Substitutions in a nanobody against DnaC

The target is the DNA replication protein DnaC from Chromatiaceae.

Target sequence, possibly a single domain: MCRGYAQRFEALRQRGSSLLLVGGPGTGKTHLACAILTEVIRTGRTGLLMSISGALRMLRDAYSPVAKRSEIESFALLTTPDLLVLDEVGVAIGTDAKRRAMLFDVLNARYGEMRPTILIGNLTAAEMETYLGERIMDRLLETGSPIVSFTWPSYRRSGCVV

Starting nanobody, numbered sequentially rather than by an antibody scheme: QVQLVESGGGLVQPGGSLRLSCAASGFTVSDNEMYWVRQAPGKGPEWLSHMSADGGEKKYTDSVKGRFTISRDNAKNTLYLQMNSLKPDDTAVYYCVAEVQGRYNIEYWGQGTQVTVSS

Here is the predicted structure of the unmutated complex.
């Protein structure tokens, strides 16, 4: 009947879907993502957790004349793990077209290899859509990628919740 | 705006009982698939119980079957988990989860309530 996230990971993998974790800071998002990653690794699969800004910086640094890794090597580091967890989506490192294109290329390559990605942001589902842009969001809808939203507690004591 | 607020957790001795509540707003509990999920320290989430939208089916994972009961109060728009015969292995953060369909298929989680079972 009820199934753990290990079974949900397998369903995502079969579709090449991603998982979006959204909600306010201090909710259970990071604990949930870390637990999923730990469980996936226990089953003998590979995983990688990093900030989205760190991932994009790694890709950008591949164009440096002093780069330690080629563009191909940097791309492979992000596309090869069975599970990729990108944290801090929507934190103020640029959302320009170049960064979105790099992110789309990573997500699209992972989709083609049936490798799920978890995106985590301290934002609403609508804000995540704005950050990722239409191209990425259209891909996520096409693959049936679920959104998990952690709600904020209400501190209004007036007795009305709008 | 969808909100789920869990309450009723706490410290309890083995063999004790607790009733968790999940107050929902922004959607109707009886119209949606509802779940209780727990996450123990260092473990993945465990989906404990499910109540179908029509309220006709209640399902449980083997580890809690016979000890836990899911229920709801439609007038209060509230989901419940009655937990009896608690064991130290039941120590976890307990989450109320709603699957709400729309343009996106969104799974809403509350902030959770801590349950600690220890002597």
């Amino acid at each position: 009947m009820c199934r753990g996230y290990a079974q949900r990971f397998e369903a995502l993998r079969q579709r090449g879907s991603s998982l979006l974790l959204v909600g306010g800071p201090g909710t259970g998002k990071t604990h949930l993502a870390c637990a999923i990653l730990t469980e996936v690794i226990r089953t003998g699969r590979t995983g990688l957790l990093m900030s989205i800004s760190g991932a994009l910086r790694m890709l950008r640094d591949a164009y440096s004349p002093v780069a330690k890794r080629s563009e191909i090597e940097s791309f492979a580091l992000l596309t090869t793990p069975d599970l990729l967890v990108l944290d801090e989506v929507g934190v103020a490192i640029g959302t320009d077209a170049k960064r979105r294109a790099m992110l789309f290329d990573v997500l699209n390559a992972r989709y083609g290899e049936m490798r799920p990605t978890i995106l985590i942001g301290n934002l609403t589902a609508a804000e995540m859509e704005t950050y990722l842009g239409e191209r990425i969001m259209d891909r996520l809808l096409e693959t049936g990628s679920p959104i998990v939203s952690f709600t904020w507690p209400s501190y209004r004591r007036s007795g009305c919740v709008v | 705006q969808v909100q789920l607020v869990e309450s009723g957790g706490g410290l309890v001795q083995p063999g004790g009982s607790l009733r968790l509540s999940c107050a929902a707003s922004g959607f109707t509990v009886s119209d949606n698939e509802m779940y209780w999920v727990r996450q123990a320290p260092g473990k993945g989430p465990e989906w404990l119980s499910h109540m179908s939208a029509d309220g006709g089916e209640k399902k449980y994972t083997d580890s809690v079957k016979g000890r836990f009961t899911i229920s709801r109060d439609n007038a209060k728009n509230t989901l419940y988990l009655q937990m009896n015969s608690l064991k130290p292995d039941d120590t976890a953060v307990y989450y109320c989860v709603a699957e709400v369909q729309g343009r996106y298929n969104i799974e809403y989680w509350g902030q959770g309530t801590q349950v600690t079972v220890s002597s």

All structures and outcomes here are computed predictions, and no binding was measured.

What does Y35W+R103Q+Y108S do to the starting nanobody, our first baseline?

Prediction: It is expected to hurt. In the baseline, Arg103 of CDR3 forms a salt bridge with target Glu129, Tyr108 lies against target Ser149 and Thr151, and Tyr35 of CDR1 makes no steady contact. The variant cannot be placed reliably, so the lost charge and the smaller side chain at 108 are only possible causes.

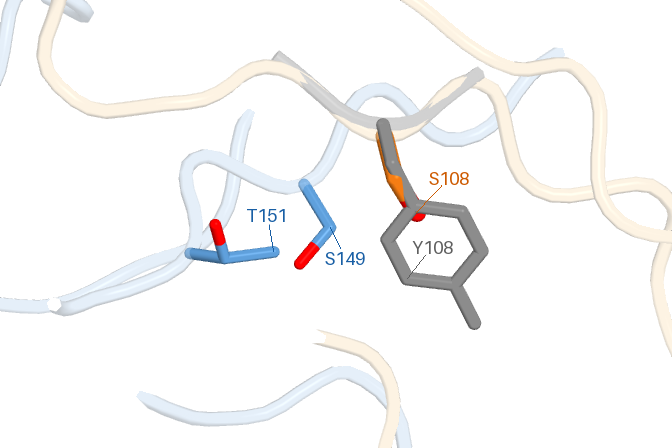
Y108S is shown beside target Ser149 and Thr151, with the old side chain gray, the new one orange and target residues blue. Dashes in these pictures mark polar contacts in a single prediction; the description keeps to bonds found in a majority of the models.

How does Y35N+N105S+Y108D compare with the start?

Prediction: This combination is expected to hurt badly, and its binding position is uncertain. The original Asn105 only grazes target Ile147. Replacing the Tyr108 ring with a short, charged aspartate may be costly, but that effect cannot be separated from the other two.

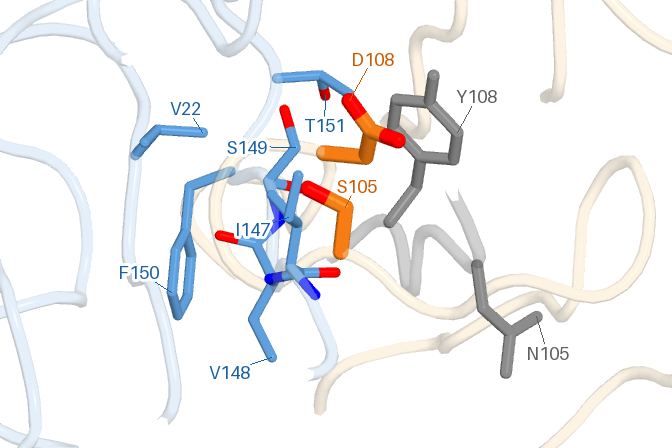
Y108D and N105S are overlaid on the baseline pose near target Ile147, Ser149 and Thr151.

What follows from H50L, in CDR2?

Prediction: Little change is expected. Histidine and leucine both rest against target Met1, whose flexible, nonpolar side chain seems to accept either neighbor. The baseline keeps His50.

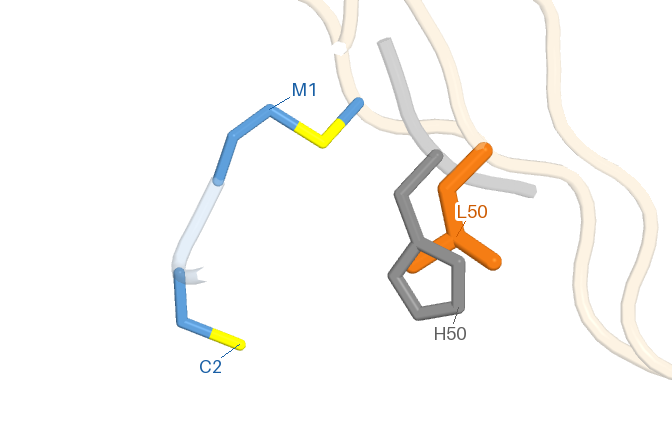
H50L appears next to target Met1 and Cys2.

What happens with Y108Q alone?

Prediction: The substitution is expected to help. Where tyrosine simply lay against target Ser149 and Thr151, glutamine hydrogen-bonds to both and stays close against Ser149. Its amide, which can donate and accept hydrogen bonds, plausibly suits these hydroxyl-bearing residues. Elsewhere, binder Gln39 gains a hydrogen bond to target His31 and Tyr104 reaches target Ala125, while Trp47 leaves target Cys2. Y108Q enters the baseline.

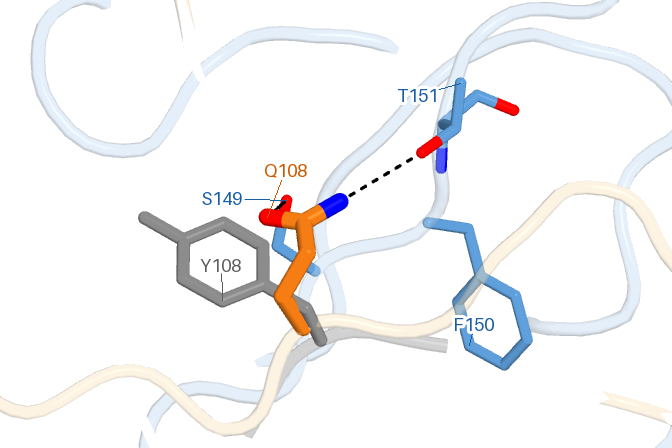
Y108Q is drawn with target Ser149, Phe150 and Thr151.

How does Y104W+N105Q+Q108Y fare on this baseline?

Prediction: It is expected to hurt. At binder position 104, tryptophan keeps target Met137, Leu141 and Ile147 and adds Leu140, but loses Ala125 and the hydrogen bond to Glu129. Gln105 only brushes the target. Restoring Tyr108 removes the glutamine's hydrogen bonds, which could explain the result without tryptophan being at fault.

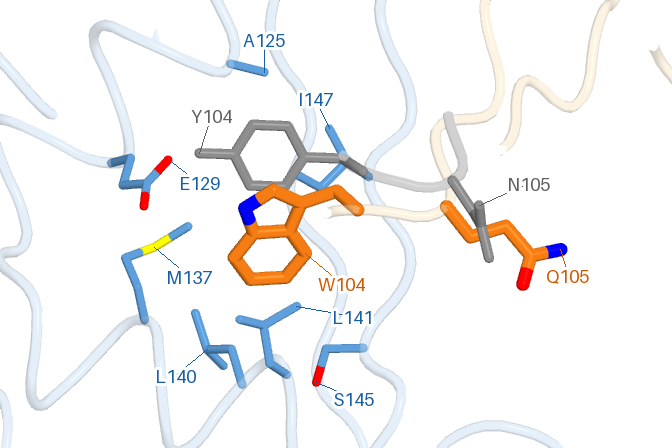
Y104W and N105Q are shown with target residues including Glu129, Met137, Leu140, Leu141 and Ile147.

What is the effect of R103I+Y104I+E107D?

Prediction: These substitutions are expected to hurt severely, and no dependable complex emerges. In the baseline, Arg103 and Tyr104 both engage target Glu129. Binder Glu107 forms salt bridges with target Arg3 and Arg8 and pairs its backbone with target Ile147 and Ser149. Isoleucine side chains cannot make polar bonds, and aspartate has less reach than glutamate, so several anchors may fail together.

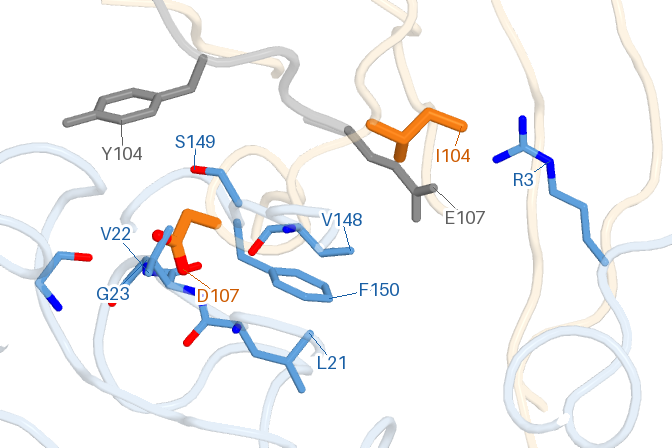
E107D and Y104I are superimposed on the baseline pose, with target Arg3, Val148 and Ser149 among the residues drawn.

Where does Y35F+E99D+I106H leave the design?

Prediction: The set is expected to hurt. Shortening binder Glu99 to aspartate removes its salt bridge with target Arg3, a plausible cause. Phe35 skims Arg3 as tyrosine did, and His106 meets target Ile147 as isoleucine did. The binder also loses Tyr104's contact with target Ala125 and Gln108's hydrogen bond to target Ser149.

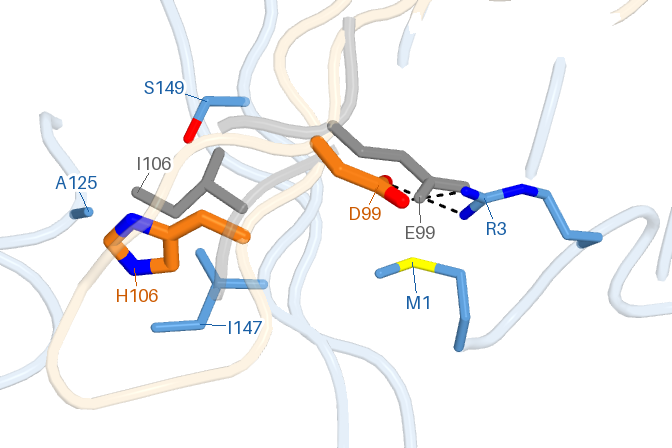
I106H and E99D appear with target Met1, Arg3, Ala125, Ile147 and Ser149.

What about E99W+N105V+Q108T?

Prediction: This variant is expected to hurt a great deal. Its placement is unreliable, so only the old contacts offer clues. Trp99 lacks the charge that paired with target Arg3, and Thr108 may be too short to reproduce glutamine's bonds to target Ser149 and Thr151.

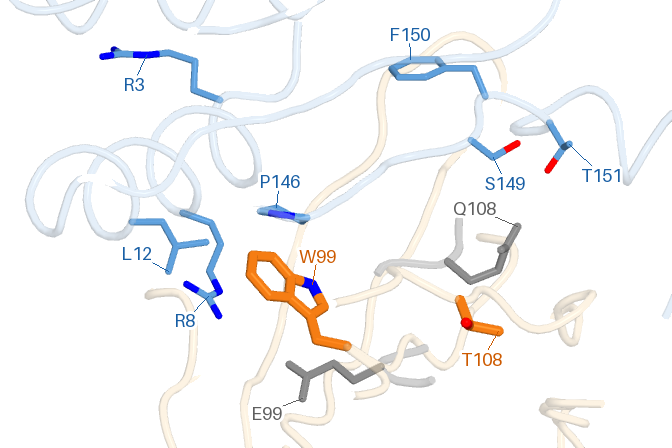
Q108T and E99W are shown with target residues including Arg3, Arg8, Ser149 and Thr151.

How does the single substitution Q108H fare?

Prediction: Histidine here is expected to hurt. It makes only glancing contact with target Ser149 and Thr151, losing the hydrogen bonds, and binder Tyr104 slips off target Ala125. Polarity alone seems insufficient, perhaps because a rigid ring cannot position its nitrogens as a flexible amide can.

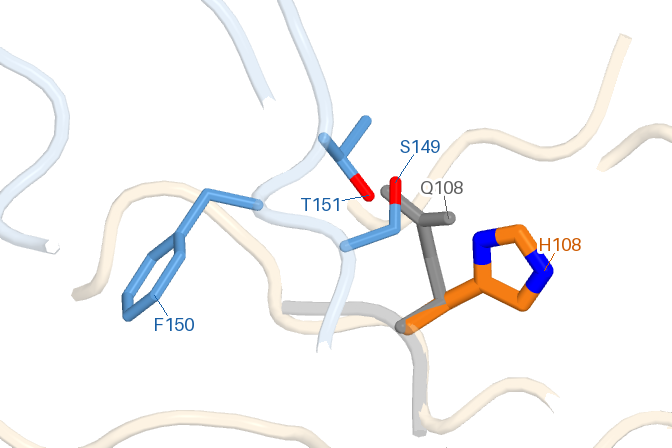
Q108H is pictured beside target Ser149, Phe150 and Thr151.

What does D54G+Y104W+N105R do?

Prediction: Together they are expected to help. Trp104 gives up target Ala125 but keeps Met137, Leu141 and Ile147, adds Leu20, Leu140 and Ser145, and this time retains a hydrogen bond to Glu129. A broad indole with one NH seems well suited to a nonpolar patch with an acidic edge.

Binder Arg105 gains backbone pairing with target Ile147, despite sitting near the like charges of target Arg3 and Arg15. Gly54 in CDR2, like the aspartate before it, has no steady contact. Binder Arg103 now touches target Leu141, while Trp109 leaves target Val148. No single substitution can take the credit, and all three join the baseline.

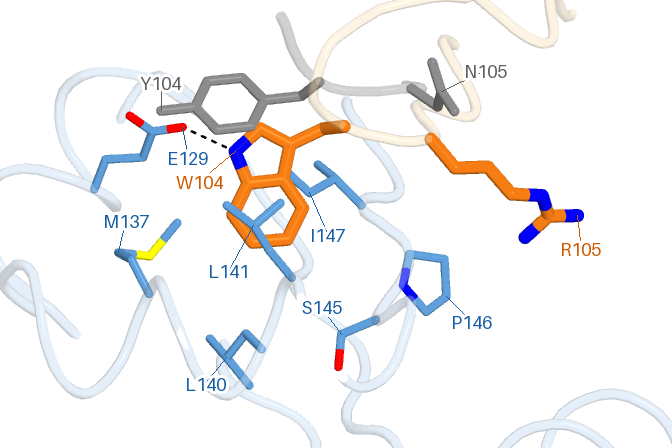
Y104W and N105R are drawn among target Glu129, Met137, Leu140, Leu141, Ser145, Pro146 and Ile147.

How does R103S+I106L+Q108E compare with the updated baseline?

Prediction: It is expected to hurt sharply, with no trustworthy arrangement of the two proteins. Serine cannot replace Arg103's salt bridge with target Glu129. Glutamate lacks the hydrogen-bond donor of the Gln108 amide, and Leu106 changes the shape offered to target Ile147. Any of these could contribute.

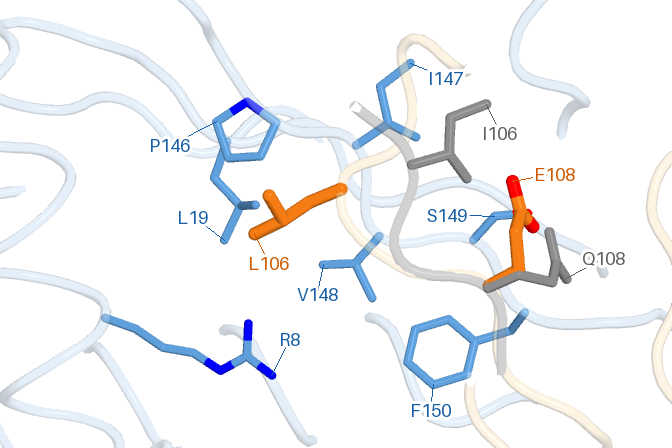
I106L and Q108E are overlaid on the baseline pose near target Ile147, Val148 and Ser149.

What comes of W104F?

Prediction: The effect is expected to be about neutral, and Trp104 stays. Phenylalanine still covers target Met137, Leu140, Leu141 and Ile147, but loses Leu20, Ser145 and Glu129. Covering that nonpolar core may be what matters most, although a new salt bridge from binder Arg103 to target Asp138 could be compensating.

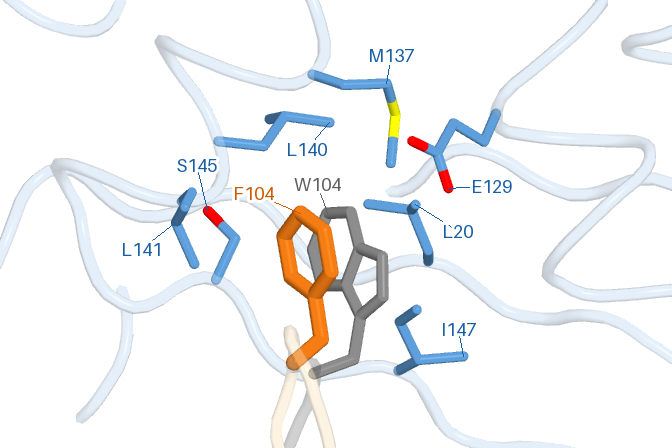
W104F is shown with target Leu20, Glu129, Met137, Leu140, Leu141, Ser145 and Ile147.

What does R103I do by itself?

Prediction: It is expected to hurt greatly. Isoleucine preserves the contact with target Leu141 but cannot form the salt bridge with Glu129, and neighboring binder Trp104 loses target Ser145. Because the substitution stands alone, it points to arginine's charged tip as an important anchor.

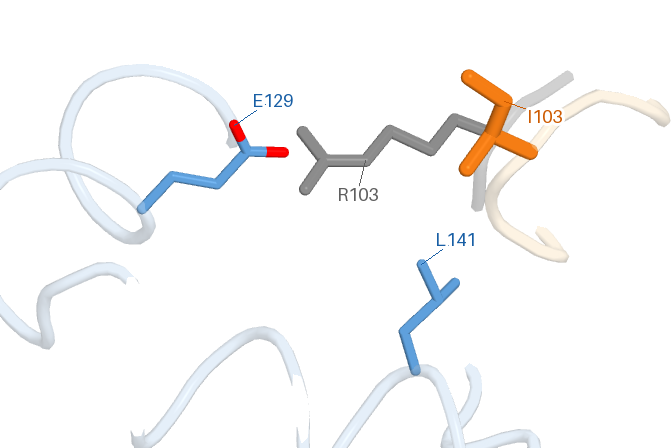
R103I appears with target Glu129 and Leu141.

What happens with H50Y+I106D+E107T?

Prediction: These substitutions are expected to hurt severely. The variant has no reliable position on the target, so any explanation rests on the baseline's contacts. Threonine cannot form the salt bridges that binder Glu107 makes with target Arg3 and Arg8. Asp106 puts a charge where isoleucine lies against the nonpolar target Ile147, and Tyr50 is bulkier than the histidine that meets target Met1. The share of each remains unknown.

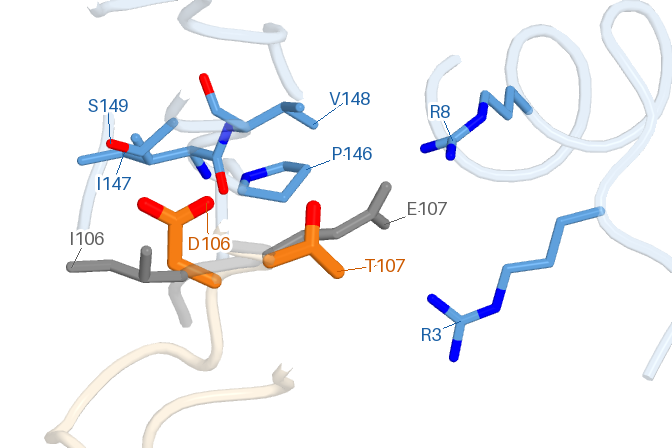
E107T and I106D are overlaid on the baseline pose near target Arg3, Arg8, Ile147, Val148 and Ser149.

How does the design respond to R103Q+R105K+I106Y?

Prediction: The trio is expected to hurt considerably. Several contacts are added: Tyr106 extends beyond target Ile147 to Ala125 and Ser149, and framework Pro45, Tyr95 and Trp109 pick up target Leu32, Phe150 and Val148, respectively. Lys105 keeps the backbone pairing without crowding like charges. However, Gln103 loses the salt bridge with target Glu129, and Trp104 no longer presses against target Glu129 or Ser145. These losses apparently outweigh the gains.

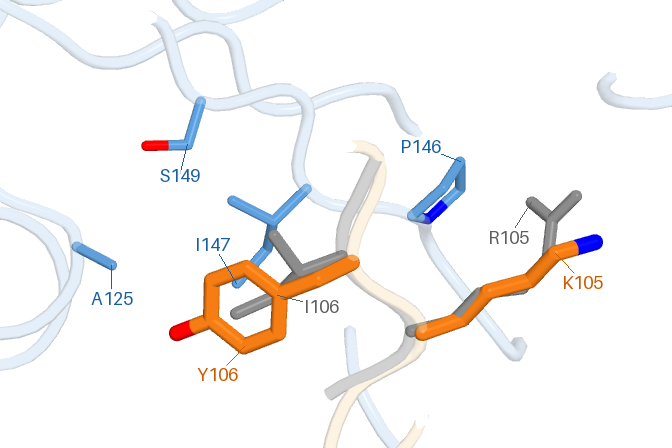
R105K and I106Y are drawn beside target Ala125, Pro146, Ile147 and Ser149.

What is the effect of Q101R?

Prediction: It is expected to make no appreciable difference. Although position 101 lies in CDR3, neither glutamine nor arginine makes lasting contact with the target. Gln101 remains.

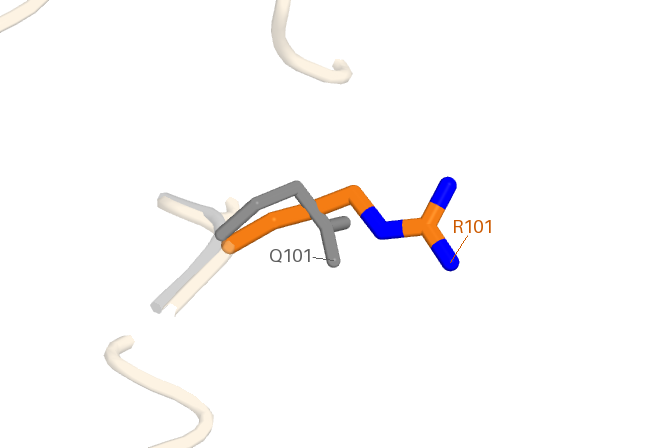
Q101R is shown with no target residue close enough to draw.

And what of R103M?

Prediction: Methionine is expected to hurt badly. Long and flexible but uncharged, it keeps target Leu141 and loses the salt bridge with Glu129. Binder Trp104 also loses its snug fit against target Glu129 and Ser145, and a new hydrogen bond from Arg105 to the backbone of target Gly144 does not make up the difference. As with isoleucine, the missing charge is the likely cause.

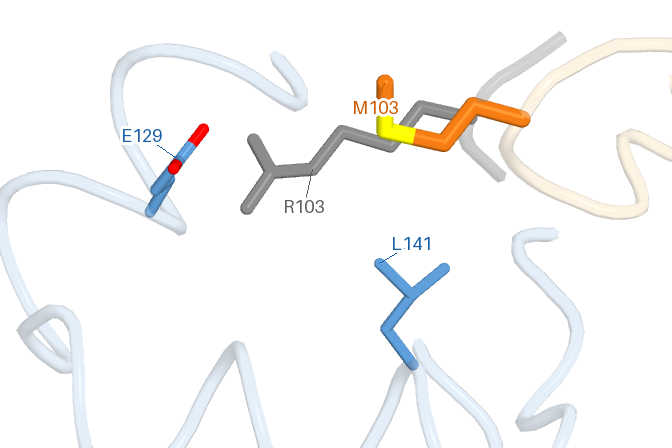
R103M is pictured next to target Glu129 and Leu141.

How does E33D+Y35F+G102T fare?

Prediction: This combination is expected to help, and it becomes the baseline. In CDR1, Tyr35, which by now hydrogen-bonds to target Arg3, gives way to a phenylalanine resting on target Met1. Binder positions 33 and 102 have no steady contact before or after. A nonpolar ring may suit the methionine, but Y35F also appeared in an unfavorable variant, and the contacts do not settle the source of the gain.

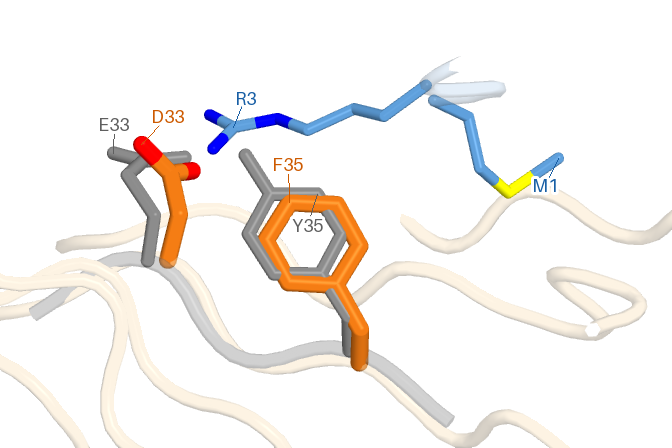
Y35F and E33D are shown with target Met1 and Arg3.

The best design overall carries E33D+Y35F+D54G+G102T+Y104W+N105R+Y108Q. It is predicted to be far better than the start, and its interface is modelled with confidence.

Final sequence: QVQLVESGGGLVQPGGSLRLSCAASGFTVSDNDMFWVRQAPGKGPEWLSHMSAGGGEKKYTDSVKGRFTISRDNAKNTLYLQMNSLKPDDTAVYYCVAEVQTRWRIEQWGQGTQVTVSS

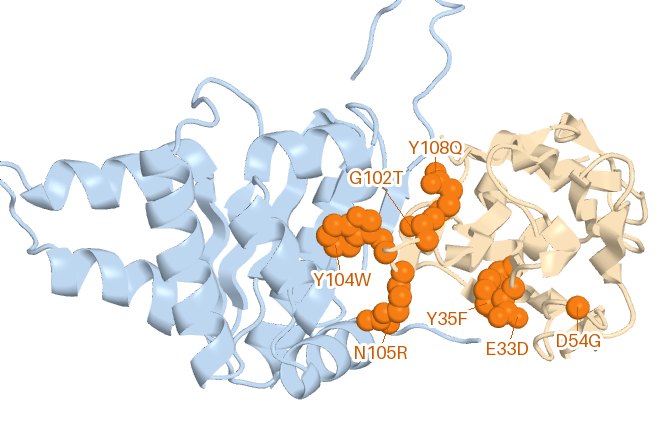
The whole final complex is shown with the target pale blue, the binder pale orange and side chains that differ from the start as orange spheres.

Against this target, the predictions favor a binder whose backbone at 105, 107 and 109 pairs with target Ile147, Ser149 and Thr151. Along that stretch, glutamine is the preferred residue among those tried at 108, and Trp109 covers target Phe150. The clearest side-chain preference is for Arg103, opposite target Glu129. Beside it, position 104 does well with tryptophan or phenylalanine over target Met137, Leu140, Leu141 and Ile147.

The favored design also keeps Glu99 against target Arg3 and Glu107 against Arg3 and Arg8, and sets Phe35 on target Met1, though these positions were changed only in combinations. The binder is expected to tolerate leucine at 50 or arginine at 101. The predictions argue against removing the charge at 103, putting a ring at 108 and, less certainly, shortening or neutralizing either glutamate. Extra contacts elsewhere are not expected to make up for losing the salt bridge to target Glu129.